# Side-chain chemistry at the interface between a minibinder and a DUF2247 protein

The site considered here, on a DUF2247 family protein from Gimesia, poses a mixed chemical problem. A loop presents cysteine, tyrosine, methionine and proline side chains amid acidic residues, so a binder must cover nonpolar surface without stranding carboxylates and backbone groups away from water. All structures and outcomes below are computed predictions, untested by experiment.

Target sequence: MLKVPSKFLTRLREPVDWSDLKYAYDNQLVDGQAVIDHACHILSESGRDNDDVLAIASARETDELKPLIDRVVGSLEHSNEHSLKWALILAAFISEADVPDKLEAIEDVYSSFDYPEELAQFVCYMPMNGPDLGSKEANENRMLESLRMLAAEIVASE

Starting binder sequence: SKIEKLIEKIKEVLRDSGNGDKQIKELEEDPKKILKKYKRFVEQNESYVEQYEKLREIKEMFKEL

This is the structural model for those sequences.
Amino acid sequence: MLKVPSKFLTRLREPVDWSDLKYAYDNQLVDGQAVIDHACHILSESGRDNDDVLAIASARETDELKPLIDRVVGSLEHSNEHSLKWALILAAFISEADVPDKLEAIEDVYSSFDYPEELAQFVCYMPMNGPDLGSKEANENRMLESLRMLAAEIVASE
Amino acid sequence: SKIEKLIEKIKEVLRDSGNGDKQIKELEEDPKKILKKYKRFVEQNESYVEQYEKLREIKEMFKEL
Repeated sequence: MLKVPSKFLTRLREPVDWSDLKYAYDNQLVDGQAVIDHACHILSESGRDNDDVLAIASARETDELKPLIDRVVGSLEHSNEHSLKWALILAAFISEADVPDKLEAIEDVYSSFDYPEELAQFVCYMPMNGPDLGSKEANENRMLESLRMLAAEIVASE
Repeated sequence: SKIEKLIEKIKEVLRDSGNGDKQIKELEEDPKKILKKYKRFVEQNESYVEQYEKLREIKEMFKEL
């Protein structure tokens, strides 16, 4: 699974919180450095008042981060909201990423996140939702433009 | 057979998508895998399924298996 780097997460219009990061870490959508960077960001913005956040900020990526994250978040029940949020974040990241086949990558996200309707427009499982432009390349470019428009709602431009 | 008819109906939708050639090939090479994915798609995307008659037919065909 493609992993979202911490630099991309800082540009999200809706910032991730600790429950979002626990979900992502548990599902291998981010690496430990993204979690560490988030802890550092929180300390720099709001000052220190949580020892568990400080422990994460002081950790190394090679450390076992799961127990530290669990102490910060506590019990977390999986929800469809986390799944959808990360499917959209991944789609937005794929839109910017240098991947060889973005639509194939989106189809993998779509199936991996249990077929969210919000991504259905980017898969070929349904009849075309617009005029046939006469070539596969032209139709794909229209879909890729729609993906860029979705991504602009999720992530701020640099 | 019912499965063969279902496969042909899905191929029709994939042809109508404008980008379905790769998925048609995968359906021909590994129909069990693609049928499982497509079944889950029609289950999870009710608004799209109701919008397209061919998808409603496919959903009903899955129920008859």

The binder has 65 residues, and every residue numbered above 100 belongs to the target. Initially, binder V13, Y38, F41, Y48, Y52 and L55 gather around the target's Y125–P127 stretch, while polar groups reach toward E104, E107, D114 and E117. Each candidate carries one or more swaps and is compared with the best design so far, called the reference.

## 1. D16E/G18A/L55M

The binder bearing D16E/G18A/L55M is predicted to engage the target far less tightly than the reference does. In the reference, binder D16 rests against P127 and shares a backbone hydrogen bond with M128, G18 skirts M128, and L55 covers M126 and P127. The candidate cannot be placed reliably, leaving the responsible swap unidentified, and is dropped.

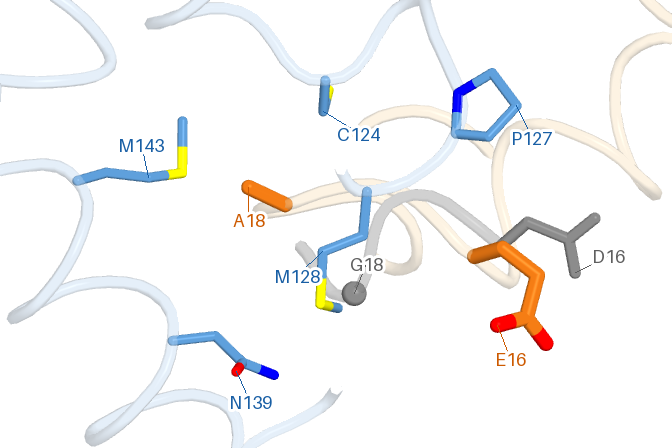
G18A and D16E are overlaid on the earlier pose, with old side chains gray, new ones orange, and target residues including P127, M128 and N139 blue. Only one of the repeated predictions is pictured each time, with dashes for its possible hydrogen bonds; the discussion ignores those that don't recur across predictions.

## 2. R40F

R40F is a probable impairment on this target, and a large one. Binder R40 forms a salt bridge with target D114 and lies against Y115, whereas the candidate has no dependable pose. Phenylalanine cannot pair with a carboxylate, which suggests that the charge matters here. R40 stays.

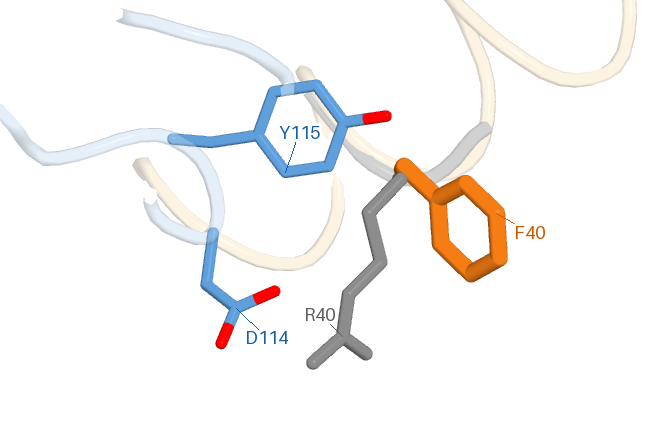
R40F is shown beside target D114 and Y115.

## 3. Q23H

Q23H is expected to make the binder bind worse. Like glutamine, histidine hydrogen-bonds to target E107 and touches C124, and it adds packing against E107 and Y125. These contacts do not explain the decline. The reference keeps Q23.

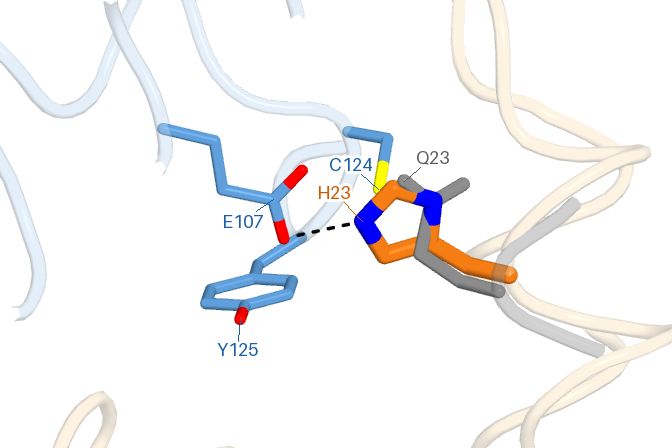
Q23H is shown with target E107, C124 and Y125.

## 4. N19S/Q44N

With N19S/Q44N, the binder ends up binding better in the prediction. Binder N19 only grazes the target, whereas the smaller S19 settles against C124 and E140. N44 gives up the packing of Q44 against D114 and Y115, but keeps a hydrogen bond to D114 and adds one to its backbone. Shorter polar side chains may fit more neatly, although neither swap is tested alone. Both enter the reference.

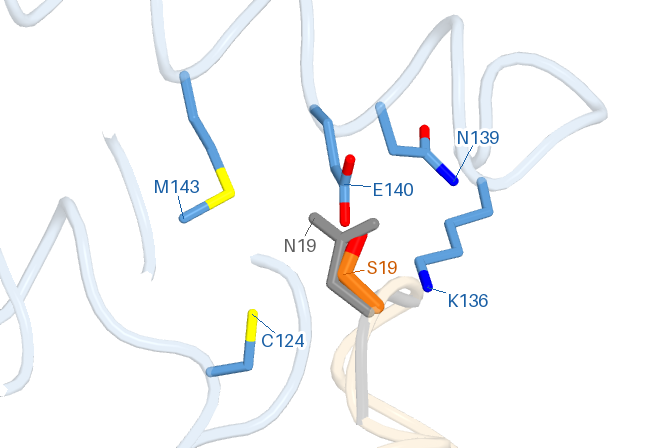
N19S is shown near target C124, N139 and E140.

## 5. Y52F

According to the prediction, Y52F makes the binder better at holding the target. The ring stays against target M126 and P127 and now also meets N129. Elsewhere, binder Q51 gains a hydrogen bond to N129, and S19 gains one to E140. Removing the hydroxyl plausibly lets the ring sit more comfortably on the loop. This candidate becomes the reference.

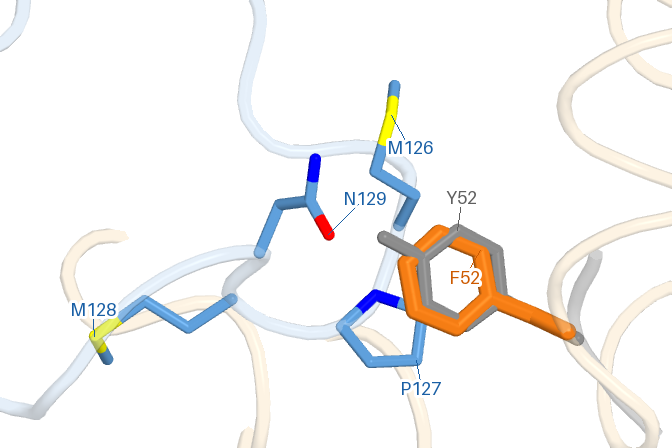
Y52F is shown along target M126, P127, M128 and N129.

## 6. Y48N

Y48N lowers the computed affinity. Binder Y48 spans target A120 and M126, while asparagine reaches only M126. The hydrogen bonds from S47 to E117 and from Q51 to N129 disappear, although L55 gains contact with M126 and P127. In this setting, the small amide apparently offers too little in exchange for the ring, and the reference stands.

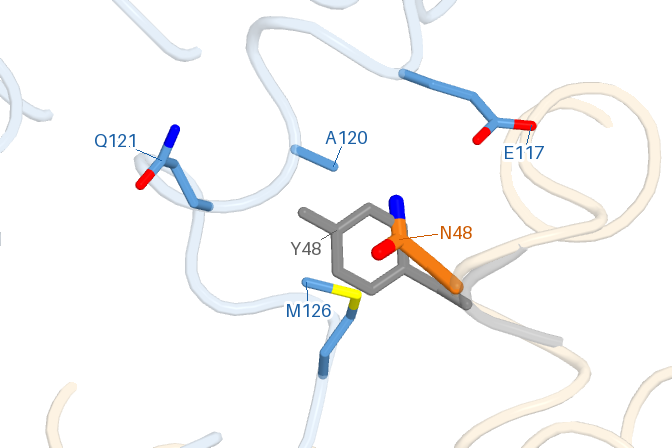
Y48N is shown with target E117, A120 and M126.

## 7. E46P

The binder bearing E46P is modelled as engaging the target far less tightly than the reference does. Binder E46 hydrogen-bonds to target E117 through its backbone. Proline, which has no amide hydrogen, only brushes E117 here, and the bond from S19 to E140 is also lost. Losing these bonds with nothing in return is a likely cause. The candidate is set aside.

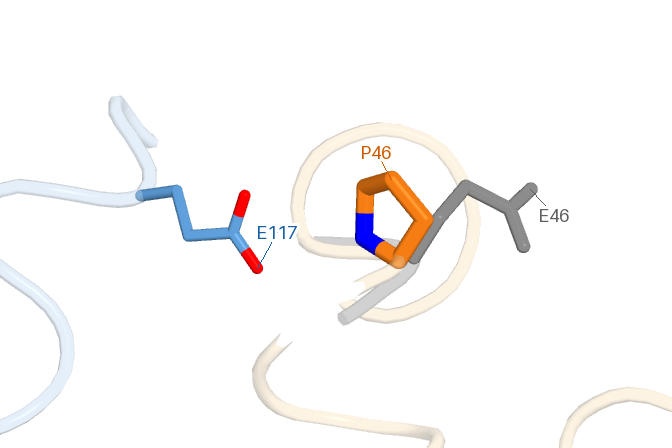
E46P is shown next to target E117.

## 8. F52L

F52L amounts to a large probable impairment of binding. The binder's phenylalanine lies across target M126, P127 and N129, and with leucine no trustworthy complex emerges. Hydrophobicity alone seems insufficient, perhaps because a branched side chain cannot reproduce the flat face of a ring. F52 remains.

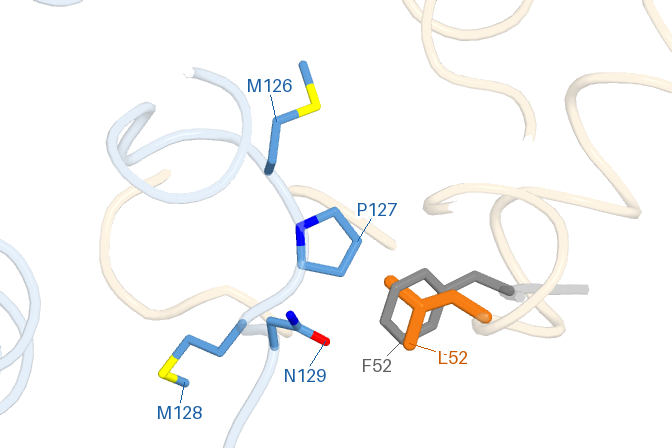
F52L is shown against the target stretch from M126 to N129.

## 9. L14M/D21N/E46D

L14M/D21N/E46D is predicted to make the binder bind far worse. In the reference, binder L14 is only marginally in contact with C124 and Y125, as is D21 with K136, while the backbone of E46 bonds to E117. The candidate's placement is too uncertain to show why these conservative swaps cost so much. None is kept.

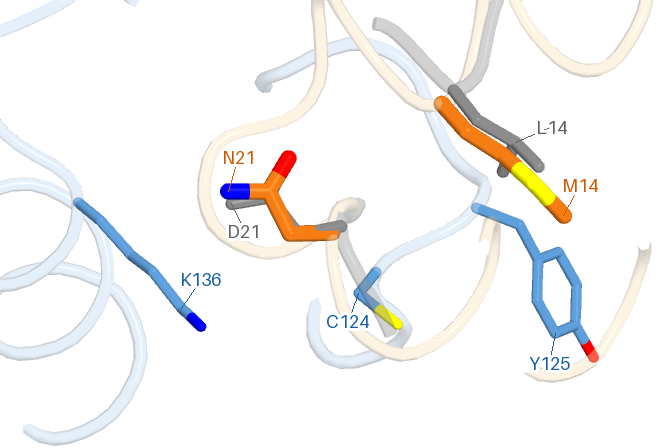
L14M and D21N are shown with target C124, Y125 and K136.

## 10. F52M

As for F52M, the binder ends up with far weaker predicted binding. Methionine still touches target M126 and P127 but leaves N129, and the hydrogen bonds from Q51 to N129 and from S47 to E117 vanish. New contacts from binder L14 and S17 around C124 do not compensate, nor does separating binder E26 from the like-charged E107. Together with the leucine result, this points to a need for an aromatic ring, and F52 is retained.

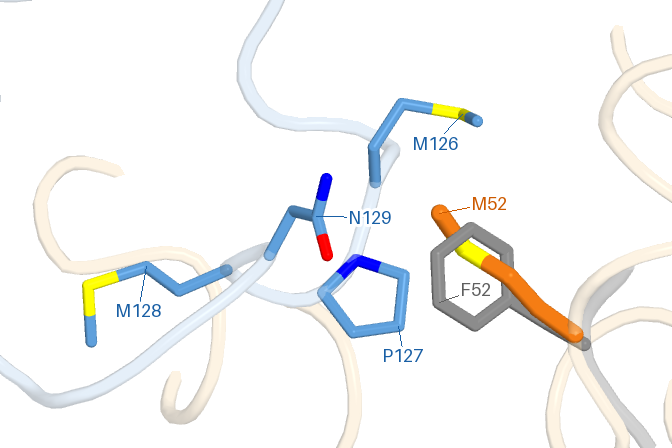
F52M is shown beside target M126, P127 and N129.

## 11. G18A/Y38M

According to the prediction, G18A/Y38M leaves the binder much worse at holding the target. M38 still touches target Y125 but lacks the tyrosine's hydrogen bond to its backbone. A18 gains a backbone bond with C124 and contact with M128, and L14 and S17 add contacts nearby. However, binder D16 loses its hold on P127 and M128, and V13 leaves M126. Either swap could drive this rearrangement, and both are discarded.

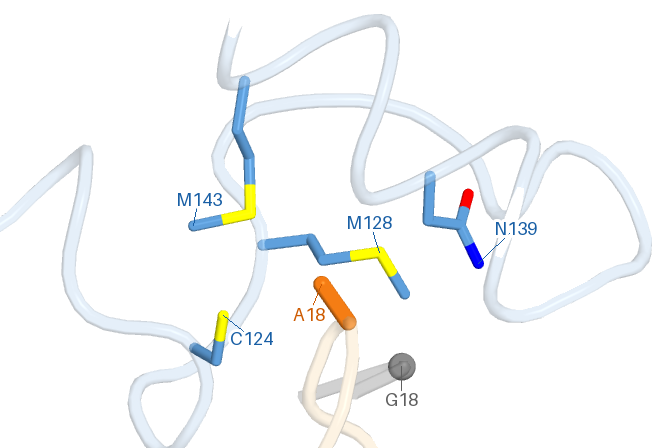
G18A is shown among target C124, M128, N139 and M143.

## 12. V13S/Q51A/L55F

V13S/Q51A/L55F sharply lowers the expected affinity. It puts a polar group where binder V13 covers M126 and P127, removes the amide that bonds to N129, and enlarges a side chain at the fringe of Y125 and M126. Each change could be harmful, but no credible pose is available to distinguish them. The reference is unchanged.

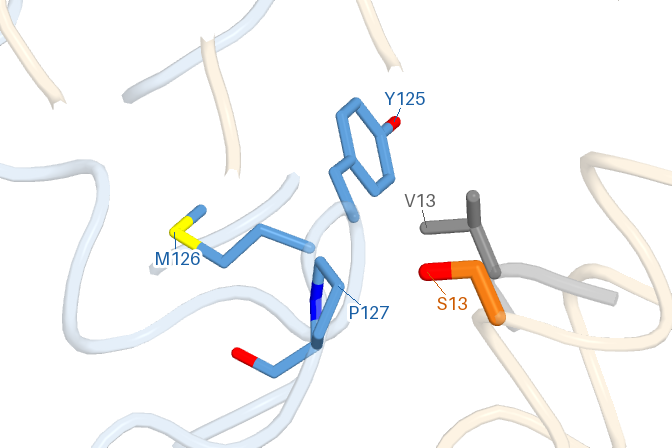
V13S is overlaid on the earlier pose beside target Y125, M126 and P127.

## 13. Y38Q/E46D

The binder bearing Y38Q/E46D is expected to engage the target much less tightly than the reference does. Q38 retains neither the packing against target Y125 nor the bond to its backbone, and D46 scarcely reaches E117. Binder S19, N44 and N45 also lose hydrogen bonds, while Q23 and F41 gain some packing. The loosening seems widespread and cannot be assigned to either swap. Neither is carried forward.

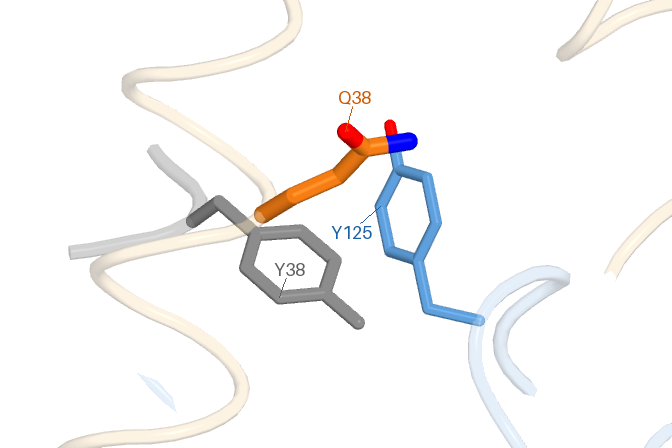
Y38Q is shown next to target Y125.

## 14. F41N

F41N registers in the prediction as a probable, severe impairment. Binder F41 sits among target Y110, Y125 and M126, linking a helix to the loop. A small polar amide presumably cannot fill that nonpolar space, and the candidate finds no well-defined position on the target. F41 stays.

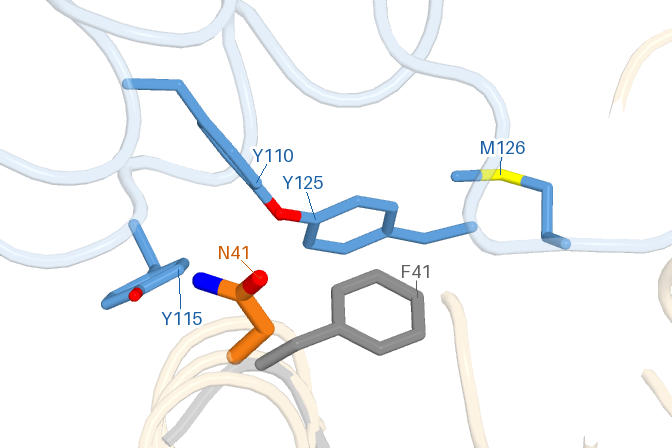
F41N is overlaid on the earlier pose among target Y110, Y115, Y125 and M126.

## 15. I34F/E46P/Y48N

I34F/E46P/Y48N is computed to make the binder bind better. F34 reaches target Y125, whereas I34 makes no consistent contact. P46 loses the backbone bond to E117 but rests against that residue, and N48 leaves A120, keeps M126 and bonds to E117 through both backbone and side chain. Binder K22 also gains a salt bridge to D101, while Q23 meets Y125 and F41 meets Y115.

E46P and Y48N each weaken predicted binding alone, so their effects depend on context. N48 may replace the bond that proline removes, F34 may offset both losses, or both effects may contribute. No candidate isolates I34F, and all three swaps enter the reference together.

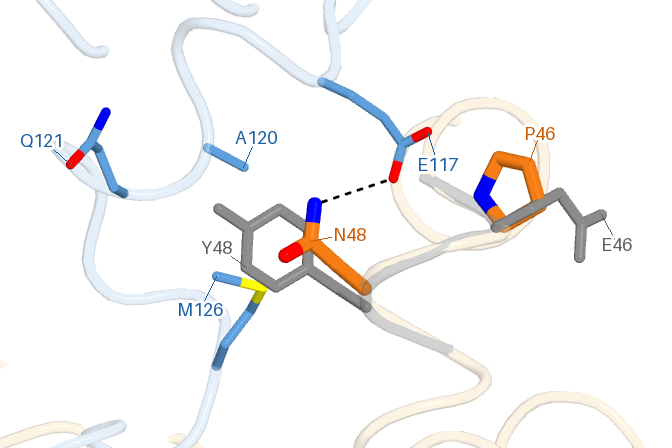
Y48N and E46P are shown with target E117, A120 and M126.

## 16. P46A/S47D/L55A

P46A/S47D/L55A greatly lowers the modelled affinity. A46 has little contact with target E117, and D47 keeps its backbone bond to E117 but brings a negative charge close to it. A55 reaches M126 but no longer P127. Binder F34 also leaves Y125, and N48 loses a hydrogen bond to E117. Repulsion and reduced packing are both plausible causes, and the candidate is dropped.

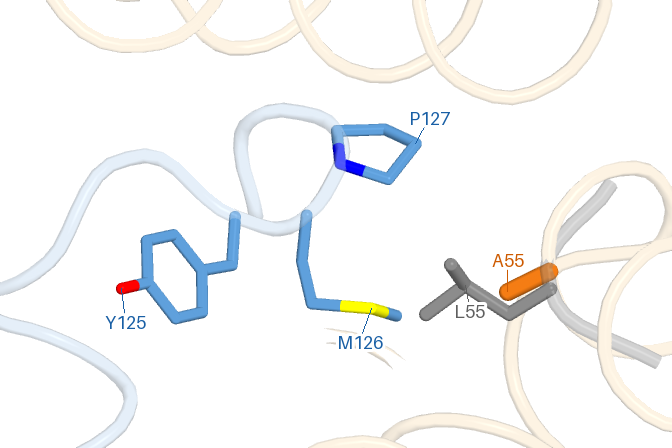
L55A is shown near target Y125, M126 and P127.

## The final design and what the site favors

The best design is candidate 15, which carries N19S/I34F/Q44N/E46P/Y48N/Y52F relative to the start. It is predicted to bind far better than the starting binder, with a confidently modelled interface.

Final binder sequence: SKIEKLIEKIKEVLRDSGSGDKQIKELEEDPKKFLKKYKRFVENNPSNVEQFEKLREIKEMFKEL

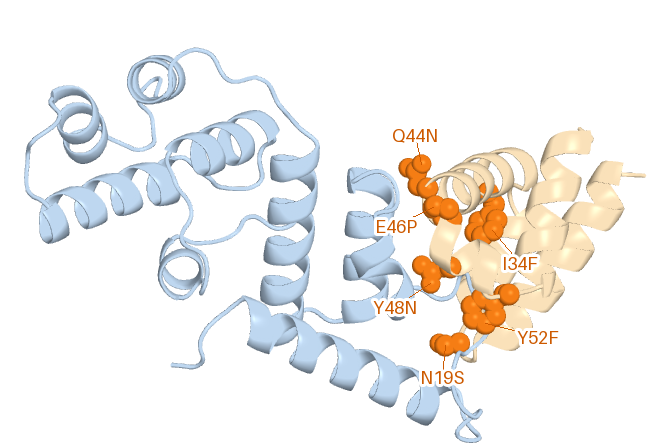
The final complex is shown with the target pale blue, the binder pale orange, and side chains that differ from the start as orange spheres.

The predictions favor a nonpolar, largely aromatic cover over target Y125, M126 and P127. The clearest evidence concerns binder F41, which does not tolerate asparagine, and position 52, where phenylalanine surpasses tyrosine and far surpasses leucine or methionine. V13, F34, Y38 and L55 complete the cover, with Y38 also bonding to the target backbone, although their support comes only from combined swaps.

Around this core, the predictions favor polar partners for the target's acids: arginine at binder position 40 for D114, glutamine at 23 for E107, and, as a pair, serine at 19 for E140 and asparagine at 44 for D114. Target E117 is held by the backbone at positions 47 and 48 and by the N48 side chain, while binder D16 and Q51 hydrogen-bond to the loop at M128 and N129.

On the same predicted evidence, a design should avoid losing the rings at 41 and 52, replacing R40 with a nonpolar ring, and probably removing Y38 or placing an acid at 47 beside E117. Proline at 46 and asparagine at 48 are each unfavorable alone, and are favored here only when they arrive together with phenylalanine at 34.